The target is a RusA family crossover junction endodeoxyribonuclease from Allobaculum, or possibly one domain of it: MSEKTVIWIPGEPARVTHQSGTRHLRTGRSYKTKALKDWEATLKAALLPYRLEKPLEGPVSLTVTFGYQAKKKSNLWKWKTTRPDTDNMIKTVKDVMTRMGFWKDDAQIVVERCSKFWSKDPGIGIVVEPLEEDNGELIDDEEVER

The starting binder is an antibody Fv: VH: QVQLVQSGAEVKKPGASVKVSCKASGYTISNFYLSWVRQAPGQGLEWMGVIDAGGNTNYAQKLQGRVTMTTDTSTSTAYMELRSLRSDDTAVYYCARTIFFMLAVWGQGTTVTVSS VL: DIQMTQSPSSLSASVGDRVTITCRASEDVGIALSWYQQKPGKAPKLLIYAISELLTGVPSRFSGSGSGTDFTLTISSLQPEDFATYYCQQGYDLTTFGQGTKLEIK

Co-folded model of the target and the binder:
Amino acid sequence: MSEKTVIWIPGEPARVTHQSGTRHLRTGRSYKTKALKDWEATLKAALLPYRLEKPLEGPVSLTVTFGYQAKKKSNLWKWKTTRPDTDNMIKTVKDVMTRMGFWKDDAQIVVERCSKFWSKDPGIGIVVEPLEEDNGELIDDEEVER
Amino acid sequence: QVQLVQSGAEVKKPGASVKVSCKASGYTISNFYLSWVRQAPGQGLEWMGVIDAGGNTNYAQKLQGRVTMTTDTSTSTAYMELRSLRSDDTAVYYCARTIFFMLAVWGQGTTVTVSS
Amino acid sequence: DIQMTQSPSSLSASVGDRVTITCRASEDVGIALSWYQQKPGKAPKLLIYAISELLTGVPSRFSGSGSGTDFTLTISSLQPEDFATYYCQQGYDLTTFGQGTKLEIK
Repeated sequence: MSEKTVIWIPGEPARVTHQSGTRHLRTGRSYKTKALKDWEATLKAALLPYRLEKPLEGPVSLTVTFGYQAKKKSNLWKWKTTRPDTDNMIKTVKDVMTRMGFWKDDAQIVVERCSKFWSKDPGIGIVVEPLEEDNGELIDDEEVER
Repeated sequence: QVQLVQSGAEVKKPGASVKVSCKASGYTISNFYLSWVRQAPGQGLEWMGVIDAGGNTNYAQKLQGRVTMTTDTSTSTAYMELRSLRSDDTAVYYCARTIFFMLAVWGQGTTVTVSS
Repeated sequence: DIQMTQSPSSLSASVGDRVTITCRASEDVGIALSWYQQKPGKAPKLLIYAISELLTGVPSRFSGSGSGTDFTLTISSLQPEDFATYYCQQGYDLTTFGQGTKLEIK
């Protein structure tokens, strides 16, 4: 599958992250708080219409953009330089999408881009693009005669 | 994959109205903002307006009073109606899914010809 | 309304050339600045968003830069498939496109 999937999830992204929403027990085990579980359920519900019949099998490029409601006009459509951190936010999205079968293993995500900014229309924009199955395969000189 | 599929070409006389449809596949129309953009032959892109998930609209000032944008959630279809057509309304009309500040996914376009 | 002024209106270039297209907004548009590519008979497609962020699948020879009111699209080494019309677009307050830049082979 070579076509992009473009996903829009409306609504203010939750500020709870994998890091802030995971508690660690003295045994070394961990569990998710209700806030994180609720956010993951919200993501799952919103992603359901985009669910693939079969997981992507090759390398994947993933772009996730978070828009947070601007509280001041001076911040509108500018980079959000406050918490939560992008790496923490995207981890939750990846975990949910992996469980929903967008890919077999999130190790398939070989290119990852994440950004956040202040928005008038808060939400999450996601672009999933399957890359060429063999990204290390060179097109030899005979194939270049395309 | 989400696609936007528009209605077919229209030929109209000055003074008539045209209503172009834009059907979304792969999700319900109530979950997205939709912009309409037109392009006269040999000219640039002209934004016409946007309709949000709740049915609220914002129209380009130039078209205020002549354009109506609506949605039908039961069919996942958006509509743009332009009234009191003039020859300079001859254009290709596009719908586009608006995500944040960008027009991320475009319909194939609908040619509307207004001839006197 | 926010006015978007694009320069030049048309440009002739050869394969391998470095091409620069500029776009000026009448007021600060933050990062709400996007670039579109349109080939004849086709719908426009989004190329760059948030000034400099390339969509996946867009070749790395494309780049966007600028801030506030002044923005630039650069193609570092022009390829045959890059001959098209390019539009900038602000999304800060409603939407306004630049008038377009037609890039032709010469």

Each chain is numbered sequentially, not by an antibody scheme. Binder residues carry H: for the heavy chain or L: for the light, and target residues have no prefix. All structures and outcomes here are computed predictions, with no laboratory measurement behind them.

The site combines strands bearing V6, W8, T65, G67 and F117 with a loop running from L76 to W79. Charged residues nearby include K4, R113 and D121. At the start, CDR-H3 lies against the strands, the light chain meets the loop, and L:E53 forms a salt bridge with R113.

Round 1 changes N to L at position 31 of the heavy chain, and the ranking is essentially unchanged. H:N31, in CDR-H1, only grazes W8 and P10, and the leucine makes no lasting contact, so little seems to be lost or gained. The starting design stays.

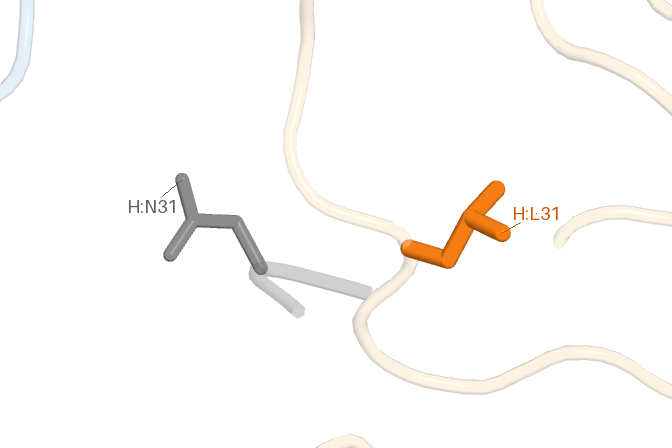
H:N31 to L, with the old binder laid onto the new pose and no target residue near enough to draw; close-ups show old side chains in gray, new ones in orange and target residues in blue. Each close-up shows one of several predicted models, with close polar atoms joined by dashes; the text counts only contacts that most of the models share.

Round 2 combines F to N at position 100 with V to I at position 105, both in CDR-H3. This variant ranks far lower and is dropped. H:F100 normally rests among W8, T65, G67, W77, F117, S119 and G123, while H:V105 touches V6. The variant cannot be placed reliably on the target. A small amide seems a poor substitute for a ring in such aromatic surroundings, although either mutation could contribute.

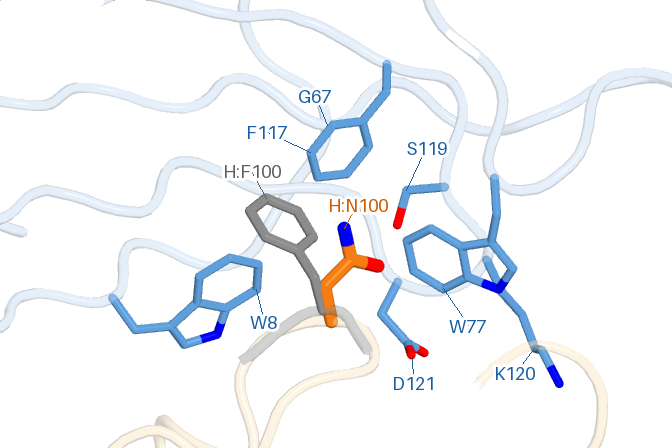
H:F100 to N, with the variant laid onto the earlier design's pose, near W8, W77 and F117.

In round 3, F to T at heavy position 100 comes with E to D at light position 53. The pair also ranks far lower, with no dependable binding geometry. Threonine cannot cover the area of a phenyl ring, and aspartate shortens the CDR-L2 side chain that reaches R113, so both are possible causes.

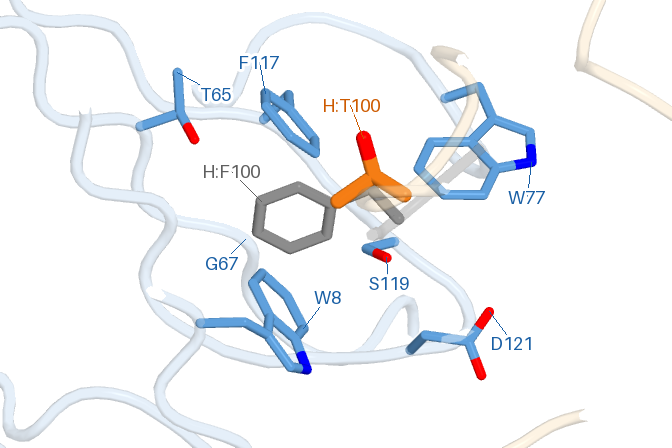
H:F100 to T, shown with W8, T65, W77 and F117.

Round 4 pairs F to T at position 100 with N to F at position 31, both heavy. Again the variant ranks far lower and its placement is uncertain. A new ring in CDR-H1 does not rescue it. Loss of H:F100 is the common thread in these failures and their likeliest explanation. The starting design remains in place.

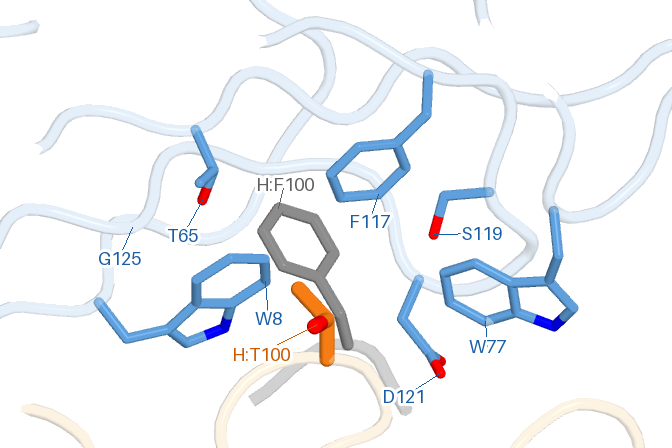
H:F100 to T, with W8, W77, F117 and S119 around it.

Round 5 makes one mutation, T to K at heavy position 98, and the design ranks higher. The threonine in CDR-H3 has no stable partner on the target, whereas the long, positively charged lysine forms a salt bridge with D121. That pairing probably explains the gain, which comes despite L:T56 losing contact with S61. This becomes the best design so far.

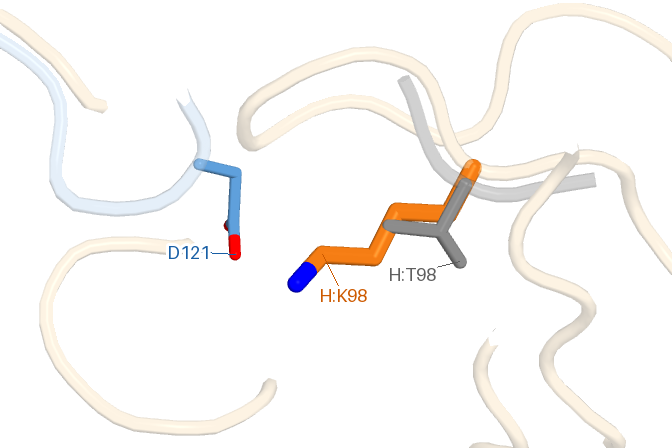
H:T98 to K, shown with D121.

Round 6 introduces N to L at position 31 and D to Y at position 52 of the heavy chain. Together they rank higher, and both are kept. In the preceding design, H:N31 makes a backbone hydrogen bond to W8 and touches P10, contacts the leucine gives up. In CDR-H2, H:D52 makes no steady contact, and the tyrosine just brushes D121. H:Y33 meanwhile trades its hydrogen bond to D121 for contact with W8.

These contacts do not clearly explain the gain. Removing a negative charge near D121 may help. The leucine alone made no difference in round 1, but that was in another background, so the credit stays with the pair.

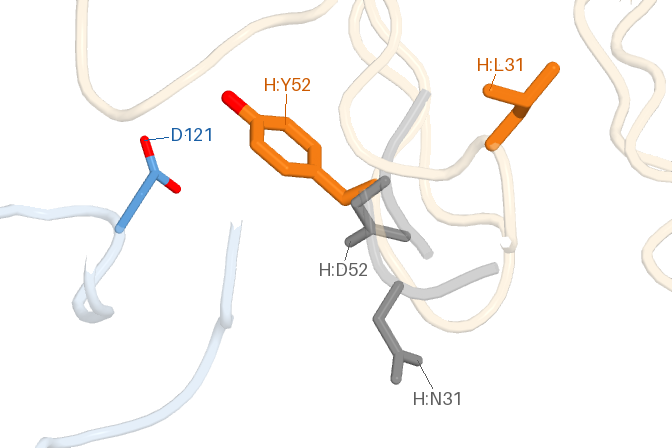
H:N31 to L and H:D52 to Y beside D121, with the old binder laid onto the new pose.

Round 7 changes R to I at heavy position 97 and L to D at light position 55. The result ranks higher and becomes the best design so far. In CDR-H3, the isoleucine gives up the arginine's hydrogen bond to Y50, and H:F32 now lies against that tyrosine. In CDR-L2, a leucine that scarcely reaches K4 becomes an aspartate that forms a salt bridge with it. Hydrogen bonds also appear from H:Q1 to T5 and from the L:L54 backbone to R113. The charge pair is a plausible source of the gain, but the two mutations are not tested separately.

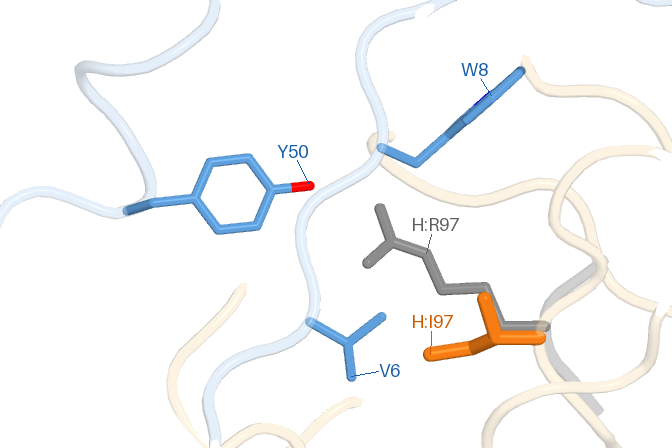
H:R97 to I, shown with V6, W8 and Y50.

Round 8 tries E to I at light position 53, which ranks about level with the best design so far. By now L:E53 only skims W79 and R113, its original salt bridge gone, and the isoleucine keeps a faint contact with W79. The charge appears dispensable in this background. The mutation is not kept.

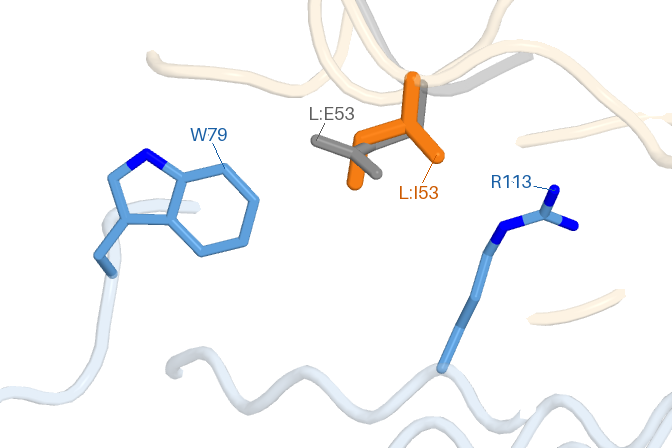
L:E53 to I, shown with W79 and R113.

Round 9 brings G to K at position 30 and Y to N at position 49 of the light chain. The ranking hardly moves, and neither is retained. The CDR-L1 lysine lies against W77 and K78, which glycine only grazes, while the framework asparagine loses the tyrosine's light contact with T63 and T65. Elsewhere, H:F100 exchanges I124 for S119 and H:Q1 loses its bond to T5. Small gains and losses may cancel.

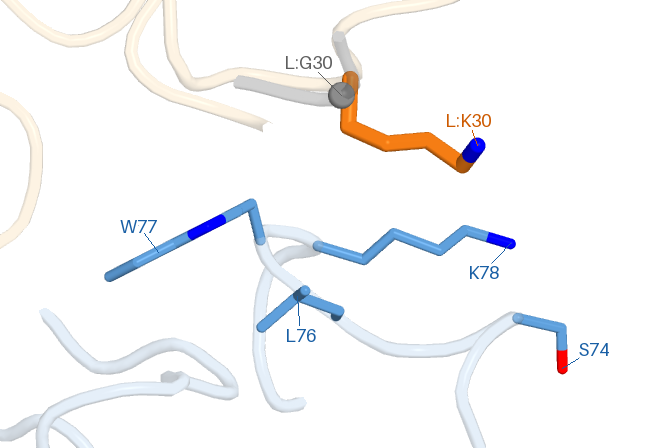
L:G30 to K, beside L76, W77 and K78.

With Y to S at heavy position 33, round 10 ranks much the same. Serine loses the tyrosine's contacts with W8 and P10, and the hydrogen bonds from H:Q1 to T5 and L:T56 to K4 disappear. However, neighbouring H:F32 now meets W8, which may compensate. H:Y33 is retained.

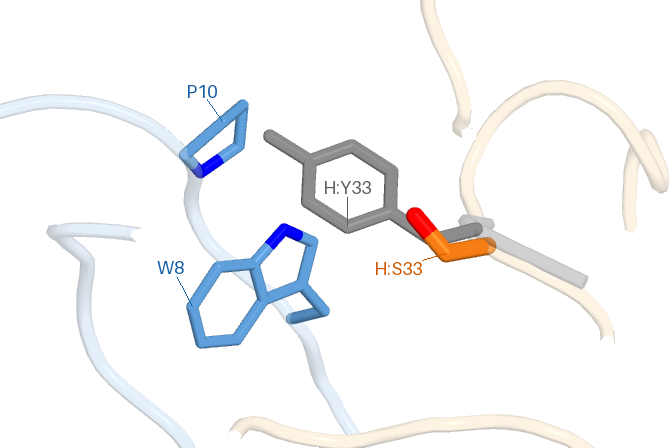
H:Y33 to S, shown with W8 and P10.

Round 11 combines F to S at heavy position 100 with D to N at light position 28. It ranks lower and is set aside. Serine still touches W77 and F117, but loses the ring's contacts with W8, T65, G67, G123 and I124. The CDR-L1 mutation removes a marginal contact with K78, and the H:Q1 to T5 and L:T56 to K4 bonds are again absent. The missing ring is the likelier cause. The drop is milder than in rounds 2 to 4, perhaps because the mutations kept since then help hold the complex together.

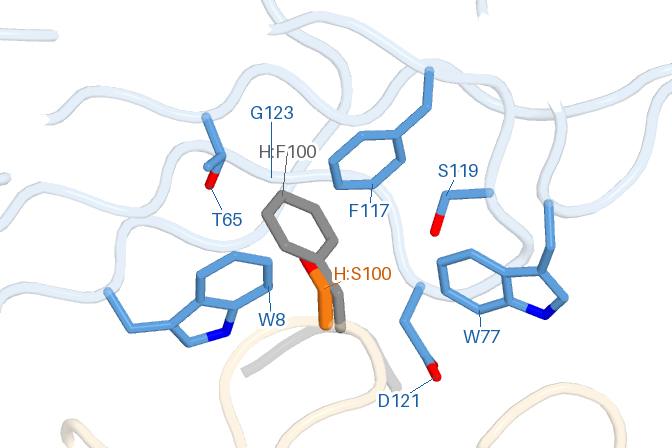
H:F100 to S, among W8, T65, W77, F117 and G123.

Round 12 changes I to Y at heavy position 99, and the design ranks lower. The isoleucine sits against W8. Tyrosine instead reaches V6 and G125 and hydrogen bonds to the backbone of I126, while H:V105 loses V6 and H:Q1 loses its bond to T5. New contacts elsewhere, including a salt bridge from L:D28 to K78, do not make up the difference. The larger ring may disturb the fit of CDR-H3 against the strands. H:I99 stays.

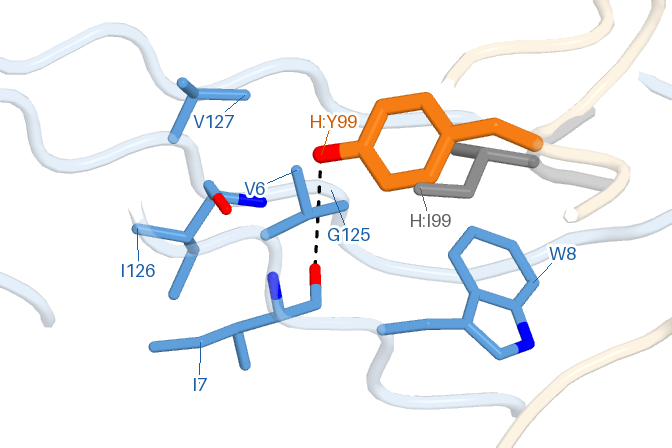
H:I99 to Y, shown with V6, W8, G125 and I126.

Round 13, F to Y at heavy position 32, ranks about the same. The ring keeps Y50 and adds W8, and the tyrosine hydrogen bonds to the backbone of V6. Yet the bonds from H:Q1 to T5 and L:L54 to R113 are lost, possibly offsetting this. The phenylalanine remains.

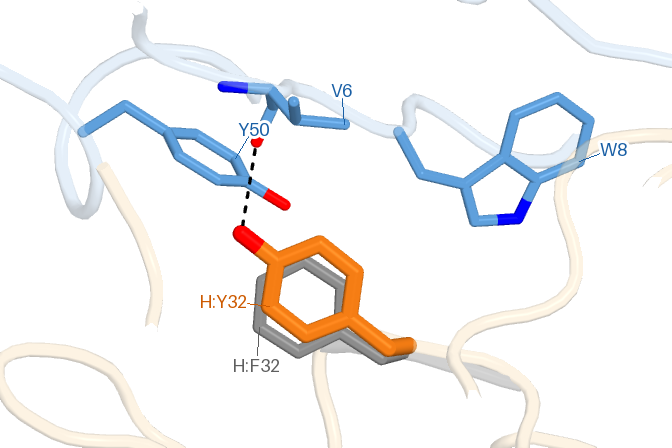
H:F32 to Y, shown with V6, W8 and Y50.

Round 14 makes E to D at position 53 and L to V at position 54 of the light chain. The pair ranks neither appreciably higher nor lower and is not kept. The aspartate forms a salt bridge with R113, while the valine loses the leucine's backbone hydrogen bond to the same residue, apparently an even trade. Tolerance of aspartate here also points toward H:F100 as the cause in round 3.

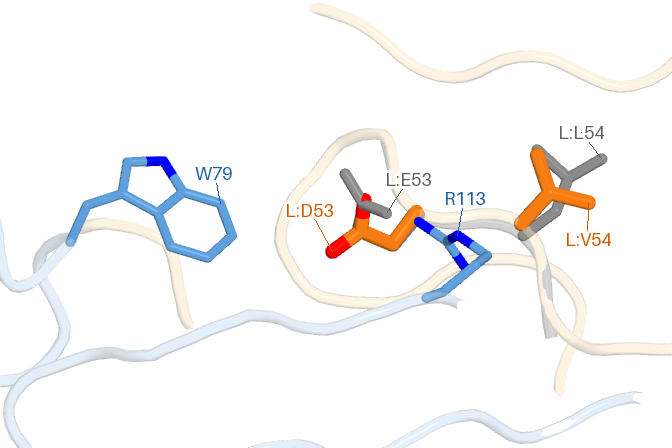
L:E53 to D and L:L54 to V, shown with W79 and R113.

The best design overall is the one from round 7, carrying H:L31, H:Y52, H:I97, H:K98 and L:D55: VH: QVQLVQSGAEVKKPGASVKVSCKASGYTISLFYLSWVRQAPGQGLEWMGVIYAGGNTNYAQKLQGRVTMTTDTSTSTAYMELRSLRSDDTAVYYCAIKIFFMLAVWGQGTTVTVSS VL: DIQMTQSPSSLSASVGDRVTITCRASEDVGIALSWYQQKPGKAPKLLIYAISELDTGVPSRFSGSGSGTDFTLTISSLQPEDFATYYCQQGYDLTTFGQGTKLEIK

It ranks far higher than the start, and its interface is predicted with confidence. In this model H:L31 has found contacts too, against P49 and Y50.

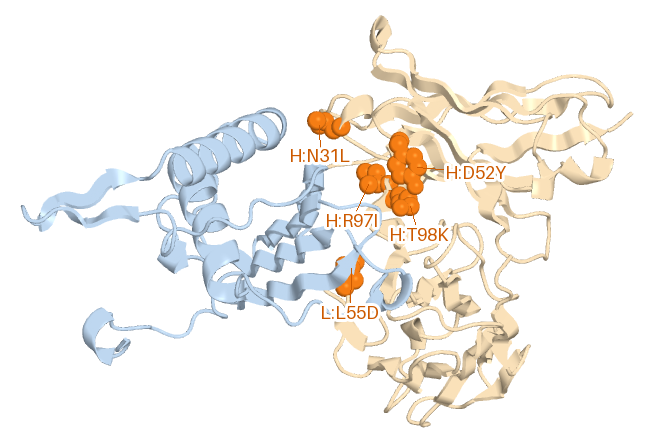
The whole final complex, with the target pale blue, the binder pale orange and side chains that differ from the start as orange spheres.

For this target, the predictions favor a hydrophobic centre with complementary charges around it. The centre is H:F100, a large aromatic side chain among W8, W77 and F117, flanked by the aliphatic H:I99 on W8 and by H:F101 on W77 and F117. L:I31 and L:Y92 hold the W77 loop through nonpolar contact and backbone hydrogen bonds, though neither is varied here. Around the centre, a lysine at H:98 pairing with D121 has the clearest support, while an aspartate at L:55 facing K4 is favored as part of a pair. Positions H:32, H:33 and L:53 tolerate the substitutions tried. The predictions argue against small polar residues at H:100 and a bulky tyrosine at H:99, and they show that an added hydrogen bond or salt bridge need not improve a design when other contacts give way.